Client: The site centres on a loop leucine, with an antibody's light chain gathered around it. The target is an EfeO-type cupredoxin-like domain-containing protein from a Gemmatimonadales bacterium.

Target: MHRRSWILVFMLLLAGSACGGSRAETPGPDDNPVLVVVTNNYALAMEISVIGAGTTHRLGTVDPGTSGRFTVPPGMIGGGPLEFRANPPPRANERVQAQSGRILVAPGAIVDFVITPRLFNSTATLRP

Starting Fv: VH: EVQLQQSGPELVKPGASVKISCKASGYILFGIGFNWMKQSPEKSLEWIGEIDLGTGKTTDNQKFKAKATLTVDKSSSTAYMQLKSLTSEDSAVYYCARNRITYWGQGTSVTVSS VL: DIVLTQSPASLAVSLGQRATISCRASESVLYEGVNFLQWYQQKPGQPPKVLIYAADYLQSGVPARFSGSGSGTDFSLNIHPVEEDDIAMYFCQQFEKPPHTFGGGTKLEIK

Structure prediction before any mutation:
Amino acid sequence: MHRRSWILVFMLLLAGSACGGSRAETPGPDDNPVLVVVTNNYALAMEISVIGAGTTHRLGTVDPGTSGRFTVPPGMIGGGPLEFRANPPPRANERVQAQSGRILVAPGAIVDFVITPRLFNSTATLRP
Amino acid sequence: EVQLQQSGPELVKPGASVKISCKASGYILFGIGFNWMKQSPEKSLEWIGEIDLGTGKTTDNQKFKAKATLTVDKSSSTAYMQLKSLTSEDSAVYYCARNRITYWGQGTSVTVSS
Amino acid sequence: DIVLTQSPASLAVSLGQRATISCRASESVLYEGVNFLQWYQQKPGQPPKVLIYAADYLQSGVPARFSGSGSGTDFSLNIHPVEEDDIAMYFCQQFEKPPHTFGGGTKLEIK
């Protein structure tokens, strides 16, 4: 009988290579999205944006005391480091924001962006 | 979505201790604080304290410092509150909540009776 | 500790009318232009649920007939029009500084 079981073994090897990048189908941003999980510990709903690759993209809003998951636009992956930003709604006297600092991500990364209760210690980290 | 599941009701004798658990189901996030509240039979609410899941650091209400001990187990995504030297005044529903007291567990009834 | 005083303790309102609940703080809960005060609804047998954050922002999914107002030390929760589903306990809470105290609660009933 043929050991085209073969195909299973070969498919597993390709899958293993995909963890390190496939030659036929390099895992890219579209196939292996970058997620950012935002936890909002501030008193206001916060509008989340990602900055990088010469552009700013609005991701969505996270209510106070909640968490939200967002996909980073695939076109922003691989164009250098990203920065995540949280802004309060456009209302009078709102001048504060949270910024993650610059973070370099690869396809498939999960970023945790924690907005702190007073904003100034907010940070983003990669999940291990 | 993350859900908070608390341990079941406790019926205990005066002087005993009880340990209430609060498990976050799903994937746990960095920067999560677990808050604990007491609701008396008269429905008044009191904040007991907060513990950070990642660091284990606490912020305690001094009123409860001798009564309640907050801990976490990161590997199981579970926060714990131990209440000691129980009296009838400790009979209440105890809630855990995360992230600025927005998401609440279902509550754990503790009844202290002889 | 920042003491929150709610009034009234109990309120009976006809369907379709307005209910107003007051919360007064012993110290300001305003920090950098934001009021660190939330309003909760608690129906029998359930945990509390956030209605209003930062004094006057409506939580997602909460009906627009709920509104909050006030700043600093004096706050109000309004329900208009009152519906049968609004029978509950209502609490204010501050978290400007620990301990994060609650108001004594207001029971809303339909008369």

Consultant: That is target Leu44, numbering sequentially along each chain rather than by an antibody scheme. Every structure, gain, loss and neutral result here is computed, not measured.

Client: If you try heavy-chain N99I, what do you anticipate for binding?

Consultant: Essentially no predicted change, so the parent sequence, our running best, stays. In CDR-H3, Asn99 rests against target Gly65 and hydrogen-bonds to Ser67. Isoleucine only grazes target Asn41 and Gly65, suggesting that this hydrogen bond is dispensable.

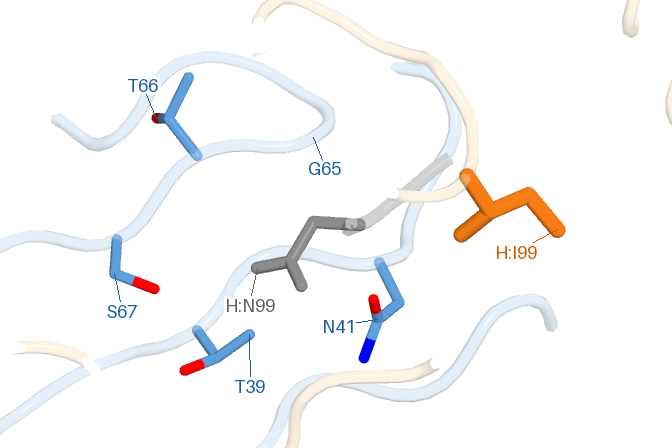
Heavy-chain N99I near target Asn41, Gly65 and Ser67, with the old side chain gray, the new one orange and the target blue. These views use one predicted model apiece and draw its polar contacts as dashes; the description keeps to bonds found in a majority of the models.

Client: Heavy-chain R98N would impair recognition. True?

Consultant: Not true; predicted recognition stays steady, and the parent sequence stands. Arg98 brushes target Gly65 and Ser67, whereas asparagine hydrogen-bonds to the Gly65 backbone. Losses elsewhere, including the salt bridge from light-chain Glu96 to target Arg118, may offset that gain.

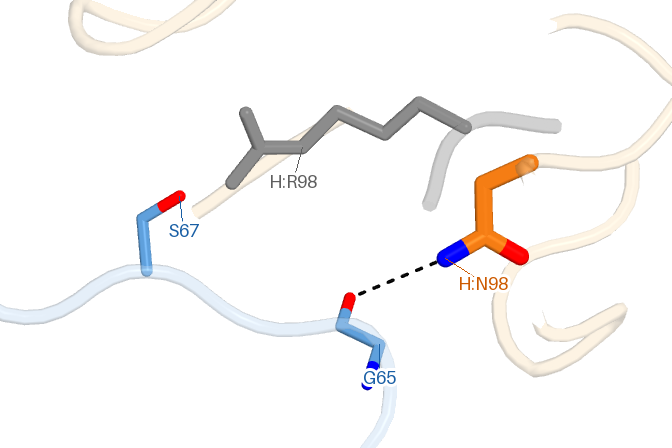
Heavy-chain R98N beside target Gly65 and Ser67.

Client: Can you tell me whether heavy-chain Y27S/R100L damages the interface?

Consultant: No, it is predicted to benefit binding, and this mutant becomes the parent sequence. Arg100 hydrogen-bonds to the backbone of target Asn41 and Tyr42. Leucine gives up those bonds but nestles against both residues, plus Pro64 and Gly65, a patch that may suit a compact nonpolar group. In CDR-H1, position 27 skims target Arg69 as either tyrosine or serine. Neither change can take sole credit.

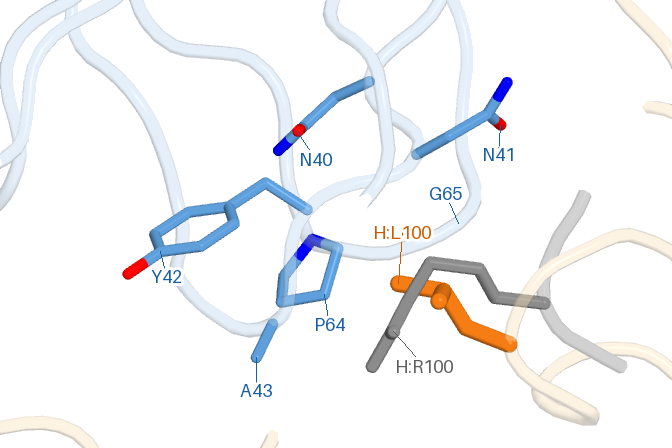
Heavy-chain R100L among target Asn41, Tyr42, Pro64 and Gly65.

Client: What do you anticipate from heavy-chain N99L/light-chain Y53L?

Consultant: A large predicted decline. In the parent sequence, Asn99 now hydrogen-bonds to target Asn41, while framework Tyr53 lies against target Leu44 and Pro64. Leucines offer neither the amide nor the broad ring, but the mutant cannot be placed reliably on the target, so the cause is uncertain.

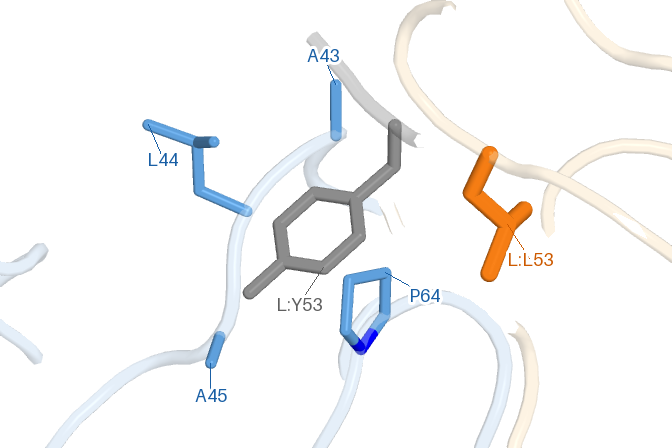
Light-chain Y53L near target Leu44 and Pro64.

Client: Heavy-chain I28S/N99H would impair recognition. True?

Consultant: True, modelled recognition is impaired. Ile28 contacts target Val37 and Ser67; serine keeps Val37 and hydrogen-bonds to Asp112. His99 touches target Asn41 and Pro117 but lacks asparagine's hydrogen bond to Asn41. Either reduced nonpolar packing or that missing bond could be responsible.

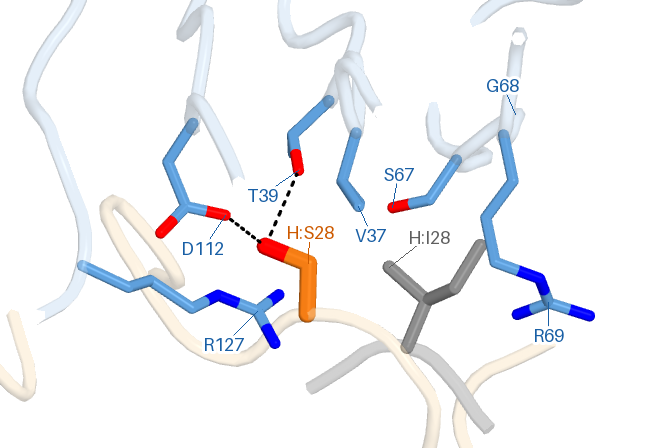
Heavy-chain I28S near target Val37, Ser67 and Asp112.

Client: Does heavy-chain R98L/light-chain S60Q damage the interface?

Consultant: Yes, binding is expected to suffer. Arg98 now hydrogen-bonds to target Ser67, and Ser60 to target Asp63. Leucine finds no lasting contact, and the longer glutamine hardly meets Asp63. Both bonds disappear together, so their costs cannot be separated.

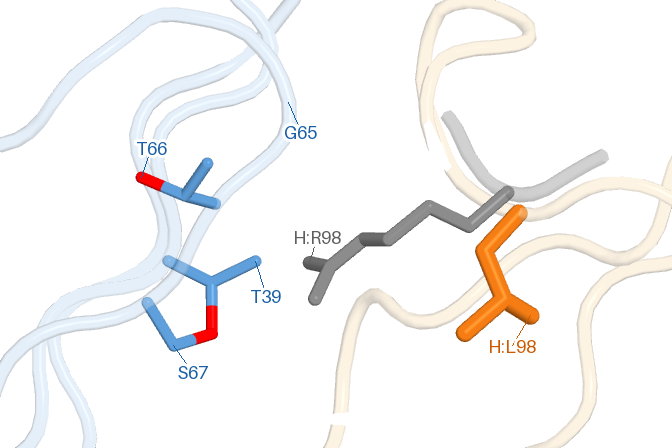
Heavy-chain R98L near target Gly65, Thr66 and Ser67.

Client: If you try light-chain E96D, what do you expect?

Consultant: Essentially no change in computed binding, and the parent sequence keeps glutamate. Either acid in this CDR-L3 position makes a salt bridge and a backbone hydrogen bond with target Arg118, so the shorter reach appears sufficient.

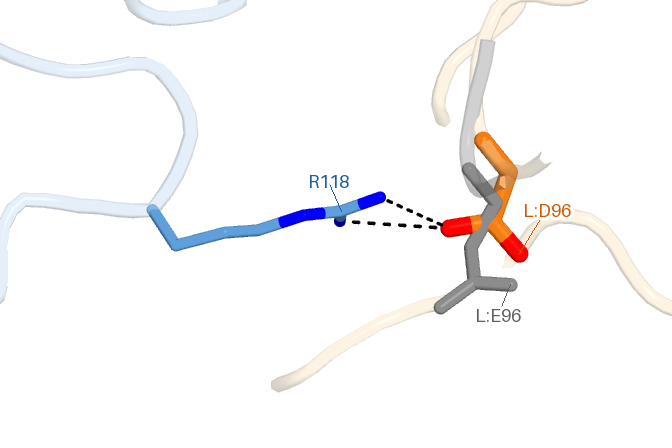
Light-chain E96D beside target Arg118.

Client: Heavy-chain G31V would impair recognition. Is that so?

Consultant: It is, according to the prediction. The Gly31 backbone hydrogen-bonds to target Asn41, whereas valine leans on target Val114. Neighbouring heavy-chain Ile28 and Phe30 lose their respective contacts with target Ser67 and Asp112. A branched side chain in place of flexible glycine may shift CDR-H1.

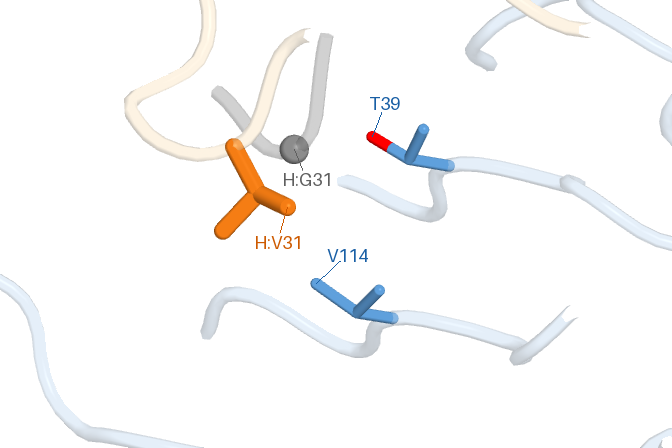
Heavy-chain G31V near target Thr39 and Val114.

Client: Can you say whether light-chain F95E damages the interface?

Consultant: Yes, predicted binding suffers greatly. Phe95 covers target Ala43, while glutamate leaves it and merely brushes Arg118. Heavy-chain Leu100 also loses its packing against target Asn41, Tyr42 and Pro64. A charged group seems a poor partner for alanine's methyl, and the disturbance apparently spreads to CDR-H3.

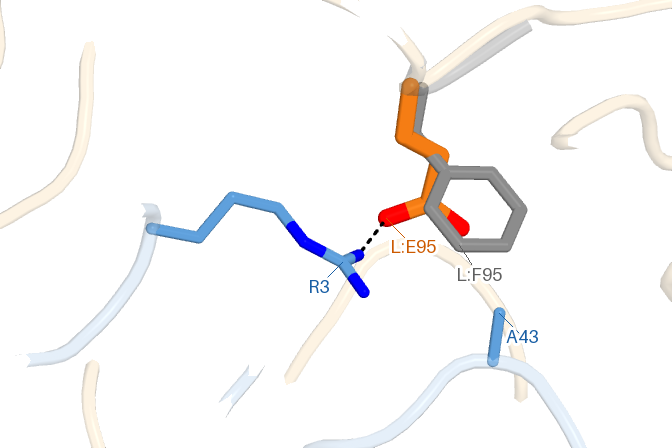
Light-chain F95E with target Arg3 and Ala43.

Client: What outcome do you anticipate for heavy-chain I28L/L100F?

Consultant: A predicted decline. Leu28 exchanges isoleucine's packing on target Val37 and Ser67 for glancing contacts. Phe100 only skims target Asn41, where leucine also reaches Tyr42, Pro64 and Gly65. Both changes preserve nonpolar character, so shape probably matters at one or both positions.

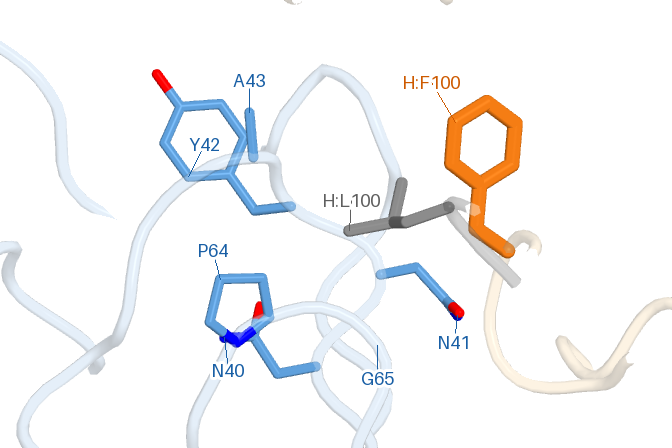
Heavy-chain L100F near target Asn41, Tyr42, Pro64 and Gly65.

Client: Heavy-chain L100I would impair recognition. True?

Consultant: Not true; predicted recognition improves, and Ile100 enters the parent sequence. Leucine touches target Asn41, Tyr42, Pro64 and Gly65, while isoleucine settles against Ala43 and Pro64. Branching nearer the backbone may fit those nonpolar side chains better, though the contacts alone do not explain the gain.

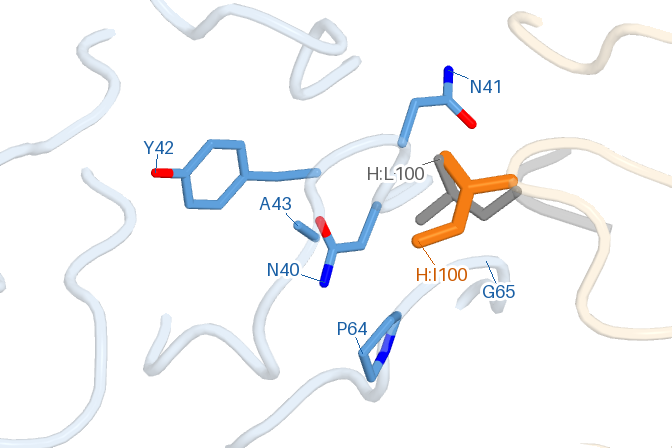
Heavy-chain L100I among target Asn41, Ala43 and Pro64.

Client: Does heavy-chain F30Y/light-chain F95H damage the interface?

Consultant: No, it is expected to benefit binding, and both changes carry forward. Phe30 lies against target Val37, Asp112 and Val114. Tyrosine keeps the backbone hydrogen bond to target Thr39 and rests on Asp112 and Arg127, charged neighbours that may suit its hydroxyl. His95, like phenylalanine, holds a ring against target Ala43. Nearby, heavy-chain Ser27 gains a backbone bond to target Arg69, while heavy-chain Gly31 loses its bond to target Asn41. The credit belongs to the pair.

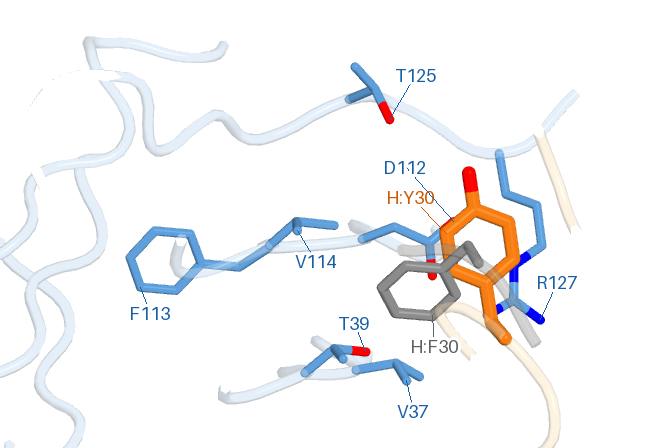
Heavy-chain F30Y near target Thr39, Asp112 and Arg127.

Client: If you try light-chain Y53K, what happens to binding?

Consultant: A steep predicted decline. Tyrosine spans target Leu44 and Pro64, and a flexible, charged lysine plausibly covers that nonpolar surface poorly. No dependable arrangement of the complex emerges, so lysine's contacts are unknown.

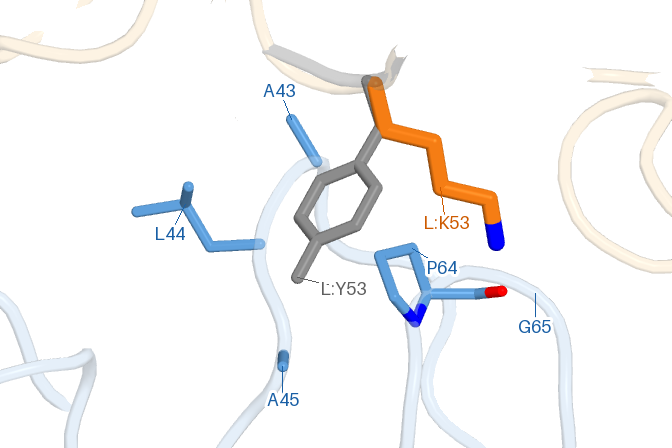
Light-chain Y53K laid onto the parent sequence's pose, near target Leu44 and Pro64.

Client: Heavy-chain I28T/G33H would impair recognition. True?

Consultant: Not true; modelled recognition holds steady, and the parent sequence stays. Ile28 now lies along target Ser67, Gly68 and Arg69, whereas threonine meets Val37 and hydrogen-bonds to Asp112. Gly33 has no stable contact, and histidine just grazes target Asn41. This looks like an even exchange.

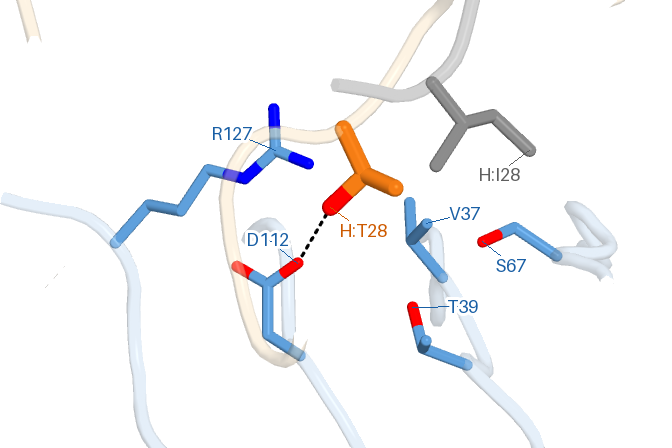
Heavy-chain I28T near target Val37, Ser67 and Asp112, with the old binder laid onto the new pose.

Client: Can you tell me whether heavy-chain R98H/light-chain Y31H damages the interface?

Consultant: Yes, computed binding suffers severely. His98 trades arginine's hydrogen bond with target Ser67 for packing and a backbone bond at Gly65. In CDR-L1, Tyr31 rests against target Arg118, which the smaller histidine scarcely reaches. Losing that aromatic cover may be costly, but neither change is isolated.

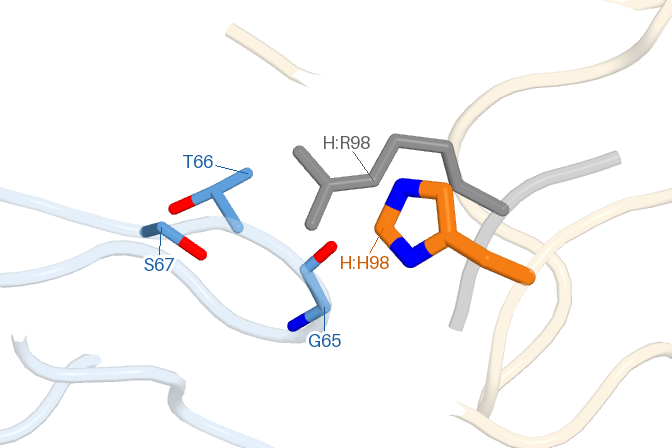
Heavy-chain R98H beside target Gly65, Thr66 and Ser67.

Client: What do you anticipate from heavy-chain I28T/I100L?

Consultant: A predicted decline. Thr28 again leaves target Ser67, Gly68 and Arg69 for Val37 and Asp112. Ile100 now contacts target Asn41, Pro64 and Gly65; leucine adds Tyr42, but light-chain Phe36 loses its own contact there. The earlier single change at heavy-chain position 100 makes leucine the likelier cause.

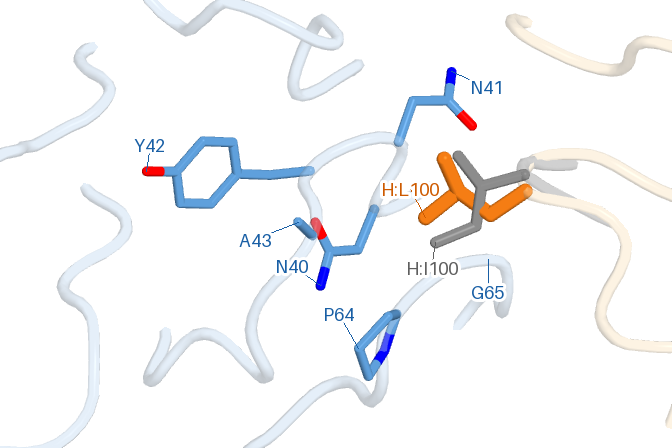
Heavy-chain I100L among target Asn41, Tyr42, Pro64 and Gly65.

Client: Which design comes out best overall?

Consultant: The one carrying heavy-chain Y27S/F30Y/R100I and light-chain F95H. Its predicted binding is far better than the start's, with moderate confidence in the modelled interface.

Final Fv: VH: EVQLQQSGPELVKPGASVKISCKASGSILYGIGFNWMKQSPEKSLEWIGEIDLGTGKTTDNQKFKAKATLTVDKSSSTAYMQLKSLTSEDSAVYYCARNIITYWGQGTSVTVSS VL: DIVLTQSPASLAVSLGQRATISCRASESVLYEGVNFLQWYQQKPGQPPKVLIYAADYLQSGVPARFSGSGSGTDFSLNIHPVEEDDIAMYFCQQHEKPPHTFGGGTKLEIK

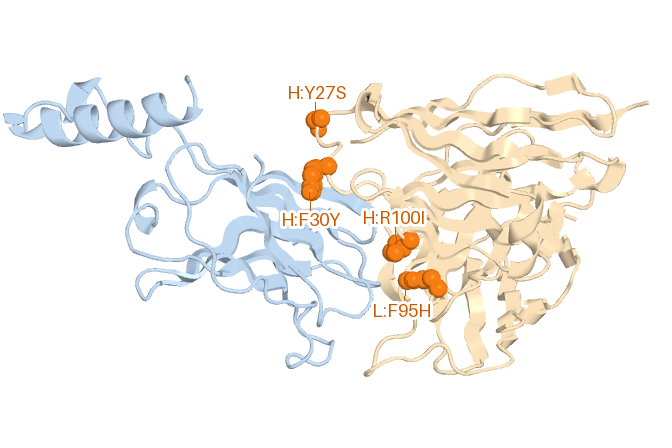
The final complex, with the target pale blue, the binder pale orange and side chains that differ from the start as orange spheres.

Client: What does this target want from a binder?

Consultant: The predictions favor rings over its nonpolar loop residues: light-chain Tyr53 against target Leu44 and Pro64, and histidine or phenylalanine at light-chain 95 against target Ala43. The best design also meets target arginines with an acid and a tyrosine. Light-chain Glu96, where aspartate also serves, and Tyr31 engage target Arg118, while the unvaried light-chain Asp56 and Tyr57 engage target Arg91.

On the heavy chain, they favor isoleucine over leucine at 100, beside target Pro64, and glycine over valine at 31. Tyr30 near target Asp112 and Arg127, Ser27, and hydrogen-bonding Arg98 and Asn99 belong to the best design, though their individual value is less certain.

Above all, the predictions argue against replacing light-chain Tyr53 with lysine or putting glutamate at light-chain 95. Paired changes also counsel caution over leucine at light-chain 53, histidine at light-chain 31 and a bulky ring at heavy-chain 100.